Substitutions in a minibinder against a VgrG3-like protein

The target is the type VI secretion system spike protein VgrG3-like C-terminal domain-containing protein from Bacillales.

Target sequence: MNSFLSYLKNASPSTYNALKGHTPGSSGFNSAWKQLAQTNAKQFDALQHGFIKQSHYDPAANSIKNSLGIDINKYSPAVQNVLWSTAVQHGSGGALNVFRNAGIRSGMSEAEIIQRVYAERGANNGQKYFSRSSSQVRQSVVNRFQREMQDALKMLGG

Starting binder: FEEILRYFLSILKDYGISRTDEQLRQIRDAERRFGAGDSDSPADKNEFFNELMEILYDPLSKNPALQLHLDVLPADFQ

Backbone model:
Amino acid sequence: MNSFLSYLKNASPSTYNALKGHTPGSSGFNSAWKQLAQTNAKQFDALQHGFIKQSHYDPAANSIKNSLGIDINKYSPAVQNVLWSTAVQHGSGGALNVFRNAGIRSGMSEAEIIQRVYAERGANNGQKYFSRSSSQVRQSVVNRFQREMQDALKMLGG
Amino acid sequence: FEEILRYFLSILKDYGISRTDEQLRQIRDAERRFGAGDSDSPADKNEFFNELMEILYDPLSKNPALQLHLDVLPADFQ
Repeated sequence: MNSFLSYLKNASPSTYNALKGHTPGSSGFNSAWKQLAQTNAKQFDALQHGFIKQSHYDPAANSIKNSLGIDINKYSPAVQNVLWSTAVQHGSGGALNVFRNAGIRSGMSEAEIIQRVYAERGANNGQKYFSRSSSQVRQSVVNRFQREMQDALKMLGG
Repeated sequence: FEEILRYFLSILKDYGISRTDEQLRQIRDAERRFGAGDSDSPADKNEFFNELMEILYDPLSKNPALQLHLDVLPADFQ
């Protein structure tokens, strides 16, 4: 939470001021948060997404460009959303590892990129990237990855 | 791991999210499983948080604002 509050100091001082008087995790803080989400929904949504972009997506995209020579920002929203989801779930460094291990390279179709990334995220029935997770959680993430892959392929076509 | 769980549950409480007995069992098992390791690396904290999110996937999938609130937390897992 402290990283997000630091982001808000410059991105929206009024939003920061609404939250700064409360201890993160307290009922007062969570109530102020919910009020922002209800009364300033579009602005607060954009601030939260802007923070996640800066903290997860942008570092992941930059490391993939530097390490694999692929500029994900030039790809469709479907592929960008796949990187976004991968970076949030696995961290920005983990997203680089997933893309590298999936064998993503220049000249590959966007459909193949989507399929390879989701196959890698769920590798070994979730045992590769969710090794400390329960068997129930591993099965749940594998099932969710199949659904998300199909959604991304639809988005690509649409 | 206890601090991450406490924060997670505090937010769920203020959004009025109830948990089933099975979900509570899975949450307690996850805290025990991750807490039994000697590692609390950023990757371990992230995986623990992701397990909490997955256990509660059904109520979270119905509440996008809550998901987004929770998604700003991992940046602080140091």

All structures and binding outcomes here are predictions, with no experimental measurements behind them.

1. I11H/N46E changes binder Ile11 in helix 1, which grazes target Asn30, and binder Asn46 in helix 3, which hydrogen-bonds to the backbone of target Gln89. Predicted binding is far weaker, so the starting binder remains the working design. The mutant cannot be placed reliably on the target. Glutamate may fail to replace asparagine as a hydrogen-bond donor, or histidine may disturb the binder's fold; the two effects cannot be separated.

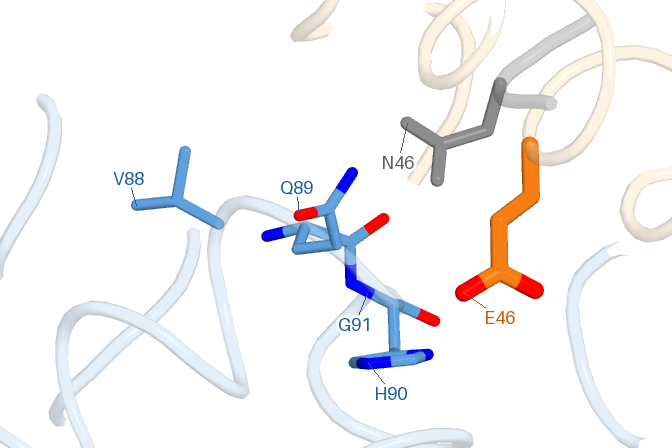
N46E laid onto the earlier design's pose near target Val88, Gln89, His90 and Gly91, with the old side chain gray, the new one orange and target residues blue. The close-ups each come from a single predicted structure, whose polar contacts are dashed; the description keeps to bonds found in a majority of the models.

2. E47K/V72I alters helices 3 and 4. Binder Glu47 lies against target Phe130 and Arg132 and hydrogen-bonds to the Ser131–Ser133 loop, while binder Val72 sits among target Met1, Phe4, Trp33, Gln48, Phe51 and Ile52. The calculation favors the mutant, which becomes the working design. Lys47 makes no lasting contact, Ile72 keeps all those neighbors except Trp33, and binder Glu51 gains hydrogen bonds to target Ser133 and Ser134. Helix 1 loses some contact with target Asn30 and Lys34. Isoleucine may fill the largely hydrophobic pocket better, but neither substitution can be credited alone.

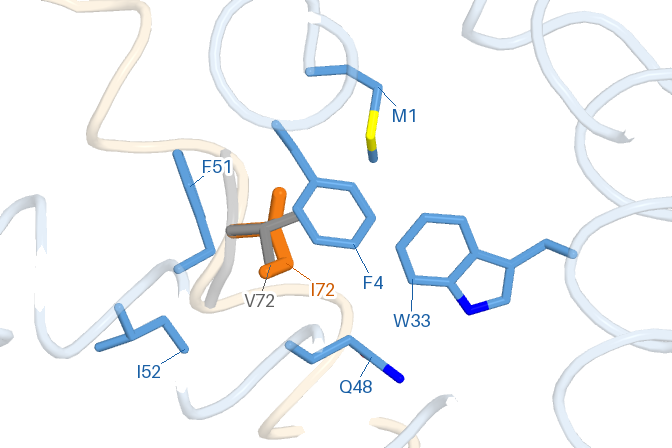
V72I among target Met1, Phe4, Trp33, Gln48, Phe51 and Ile52.

3. F49K replaces a helix 3 phenylalanine that has no consistent target contact. The mutant scores below the working design and is dropped. Lys49 only brushes target Val88, while binder Tyr7 and Asp76 lose hydrogen bonds to target Gly25 and Ser3, and binder Leu73 leaves target Met1. These scattered losses suggest that Phe49 supports the binder's own fold.

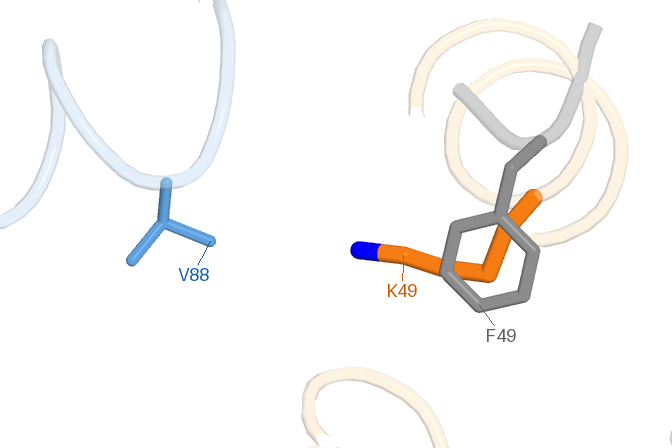
F49K beside target Val88.

4. Y7E removes a helix 1 tyrosine that rests on target Met1, Pro24 and Gly25 and hydrogen-bonds to the Gly25 backbone. The substitution is predicted to strengthen binding and is kept. Glu7 scarcely reaches target Met1, and binder Leu73 loses contact with that residue, but binder Asp76 now packs against target Ser3. The contacts do not readily explain the gain.

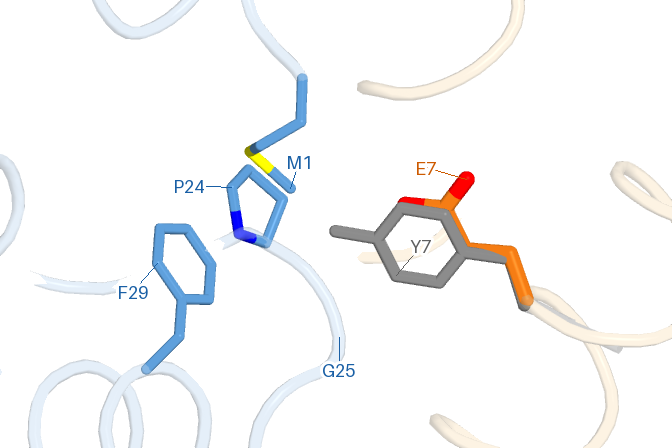
Y7E near target Met1, Pro24, Gly25 and Phe29.

5. F49K is now made in the design carrying Glu7, where Phe49 still lies clear of the target. The calculation strongly disfavors it, and Phe49 stays. Lys49 finds no stable partner; binder Asp71 picks up target Val88, and binder Leu68 loses target Asp45. A charge in place of the ring may shift how helix 4 sits.

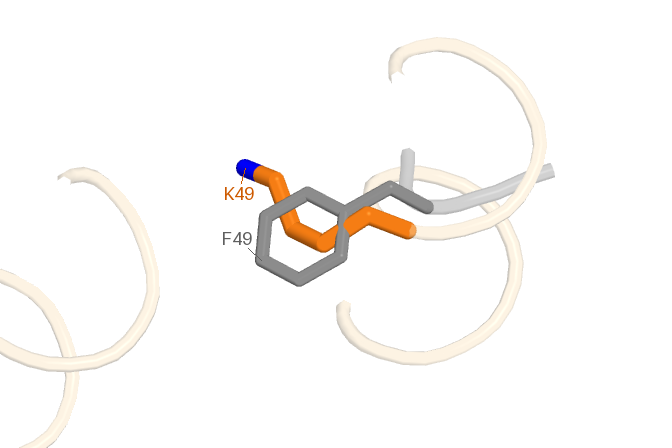
F49K, with no target residue close enough to be drawn.

6. F1M changes the binder's N-terminal phenylalanine, a loop residue without regular target contact. By the model, this mutant is more likely to bind, and it becomes the working design. The new methionine also stays off the target, although the backbone of binder Arg33 gains a hydrogen bond to target Arg132. Any benefit is presumably indirect.

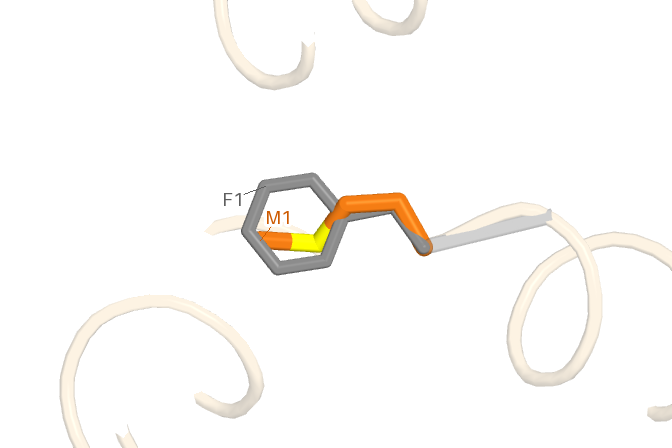
F1M, with no target residue near enough to show.

7. F49K is applied on top of F1M, again replacing a ring that does not engage the target. Predicted binding is weaker, and the substitution is discarded. Lys49 makes no lasting contact, and packing is lost between binder Asn50 and target Gln89 and between binder Leu68 and target Asp45. This again fits a structural role for Phe49.

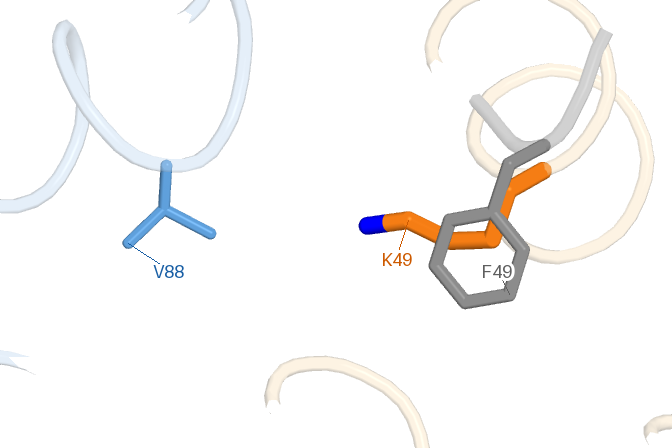
F49K shown with target Val88.

8. N46K replaces the helix 3 asparagine that hydrogen-bonds to the backbone of target Gln89. The mutant scores about level with the working design and is not adopted. Lys46 bonds to the backbone of neighboring target Val88 instead. Asparagine and lysine can both donate a hydrogen bond, unlike the glutamate in mutant 1, so a donor may be what suits this position.

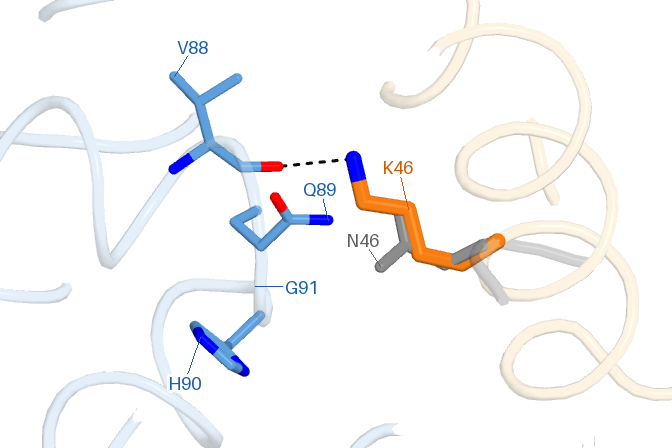
N46K near target Val88, Gln89, His90 and Gly91.

9. Y57M exchanges the helix 3 tyrosine that lies against target Arg144. It is predicted to weaken binding greatly, so Tyr57 is retained. No reliable bound arrangement emerges from which to read new contacts. An aromatic ring offers arginine a flat face and a possible cation–π interaction, which flexible methionine probably cannot replace.

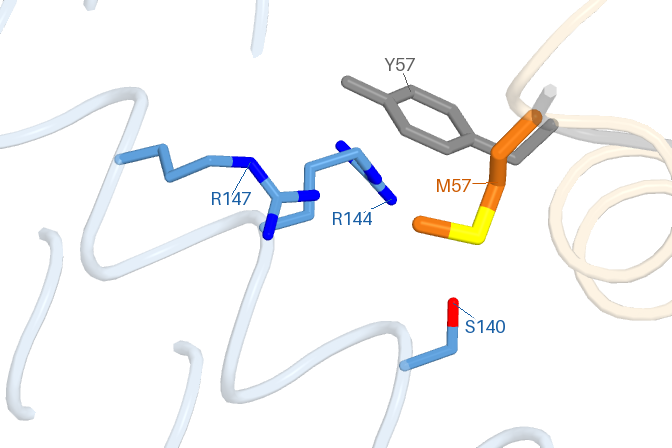
Y57M laid onto the earlier design's pose near target Ser140, Arg144 and Arg147.

10. N50S shortens a helix 3 asparagine that packs against target Gln89 and hydrogen-bonds to its backbone. Predicted binding is essentially unchanged, and the working design keeps Asn50. Ser50 gives up the packing but still hydrogen-bonds to Gln89, suggesting that a small polar side chain is enough here.

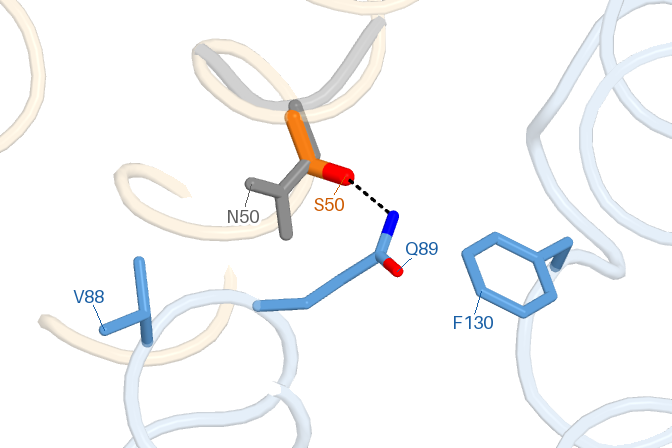
N50S near target Val88, Gln89 and Phe130.

11. R33S acts on helix 2, where binder Arg33 leans on target Ser134 and uses its backbone to hydrogen-bond to target Arg132. The calculation has no clear preference, and Arg33 stays. Ser33 loses the packing but keeps the backbone bond, and binder Gln26 gains a hydrogen bond to target Gln136. A backbone bond needs no particular side chain, which may explain the tolerance.

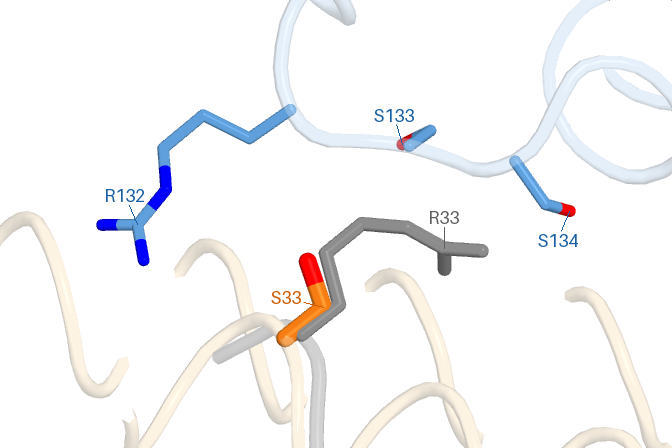
R33S beside target Arg132, Ser133 and Ser134.

12. E3K reverses the charge of a helix 1 residue with no persistent target contact. The mutant is about as likely to bind, by the model, and is not carried forward. Lys3 does not engage the target either, so the position probably faces solvent, where either charge is acceptable.

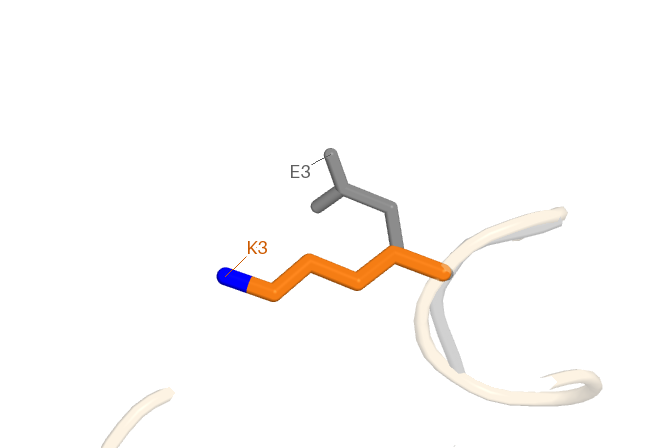
E3K, with no target residue within drawing range.

13. F34E replaces the helix 2 phenylalanine that packs against target Arg132 and also hydrogen-bonds to it through the binder's backbone. The mutant scores far below the working design and is set aside. Its placement on the target is uncertain. Although glutamate could in principle pair with arginine, binder Asp44 already does so, and the likely cost is the loss of aromatic packing, perhaps with repulsion between the acids.

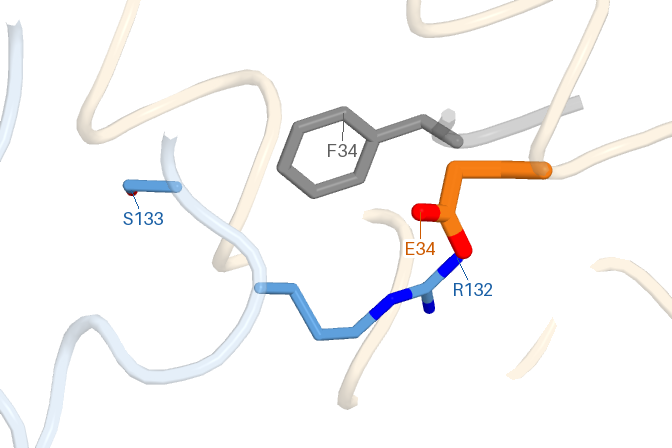
F34E laid onto the earlier design's pose near target Arg132 and Ser133.

14. F49K/N50S changes adjacent helix 3 residues: Phe49, which stays off the target, and Asn50, which packs against and hydrogen-bonds to target Gln89. The pair is strongly disfavored by the calculation and is not kept. Ser50 bonds to Gln89, while Lys49 has no steady partner. Since N50S alone is neutral and F49K alone is disfavored, the lysine is the likelier cause, though serine may add to the penalty.

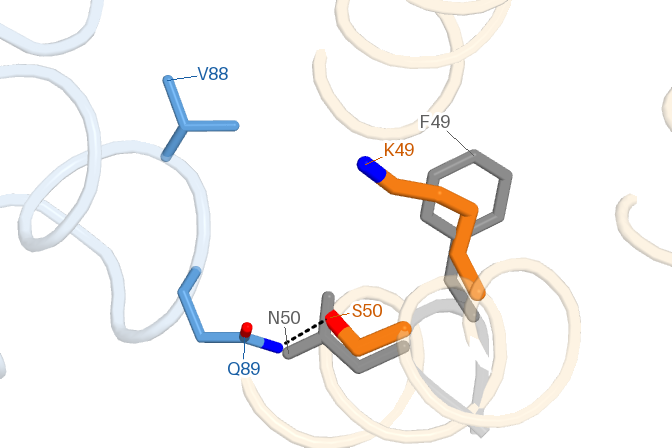
F49K/N50S near target Val88 and Gln89.

15. I72L moves the side-chain branch of the helix 4 residue that, in the working design, touches target Met1, Phe4, Trp33, Gln48, Phe51 and Ile52. Predicted binding is about the same, and Ile72 remains. Leu72 keeps all these neighbors but Met1, and binder Ser10 loses its hydrogen bond to target Asn30. The pocket appears to accept either shape of aliphatic side chain.

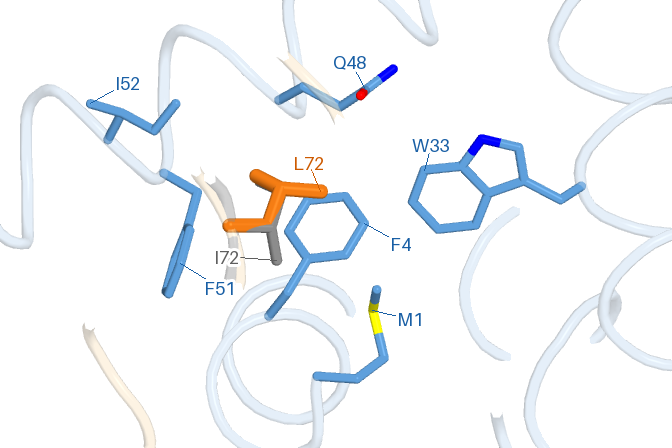
I72L among target Met1, Phe4, Trp33, Gln48, Phe51 and Ile52.

16. M53S/L68G trims binder Met53 in helix 3, which has no stable target contact, and binder Leu68 in helix 4, which rests on target Asp45, Gln48 and His49. The mutant scores on a par with the working design, which is retained. Ser53 stays off the target, and Gly68 only skims target Trp33 and Gln48. Binder Asn50 and Ile72 lose packing against target Gln89 and Ile52, while binder Glu7 reaches target Gly25 and binder Asp14 hydrogen-bonds to target Ser27. These helix 1 gains may offset the losses.

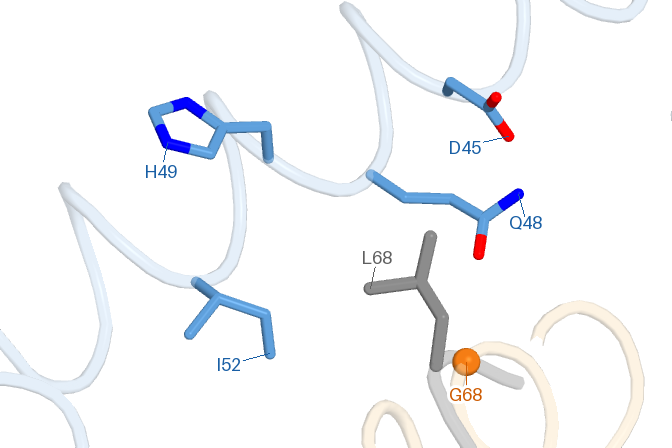
L68G near target Asp45, Gln48, His49 and Ile52.

The best design overall carries F1M/Y7E/E47K/V72I, and its predicted binding is far stronger than that of the starting binder, with a confidently modelled interface.

Final binder: MEEILREFLSILKDYGISRTDEQLRQIRDAERRFGAGDSDSPADKNKFFNELMEILYDPLSKNPALQLHLDILPADFQ

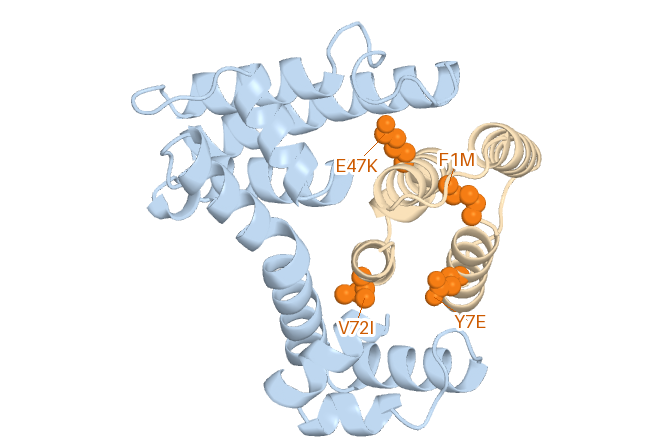
The whole final complex, with the target pale blue, the binder pale orange and the side chains that differ from the start as orange spheres.

Against this target, the predictions favor aromatic rings on the target's arginines: binder Phe34 on Arg132 and binder Tyr57 on Arg144. Binder Asp44 and Glu54, respectively, add salt bridges to those arginines. The predictions also favor isoleucine or leucine at binder position 72, in the pocket around target Phe4, Trp33 and Phe51, and appear to suit hydrogen-bond donors at positions 46 and 50, facing target Val88 and Gln89. Further modelled hydrogen bonds join binder Glu51 to target Ser133 and Ser134, binder His69 to target Trp33, and binder Asp76 to the target's N-terminus. Like the salt bridges, these are not tested by substitution.

The favored design also has methionine at binder position 1, glutamate at 7 and lysine at 47, none with substantial target contact, and the lysine is only tested together with Ile72. Positions 3 and 33, and 53 and 68 as a pair, tolerate the substitutions tried. The changes to avoid, by the predictions, are trading the ring at 34 for an acid or the ring at 57 for methionine, combining His11 with Glu46, and putting lysine in place of Phe49, which seems to matter to the binder's fold despite making no steady contact with the target.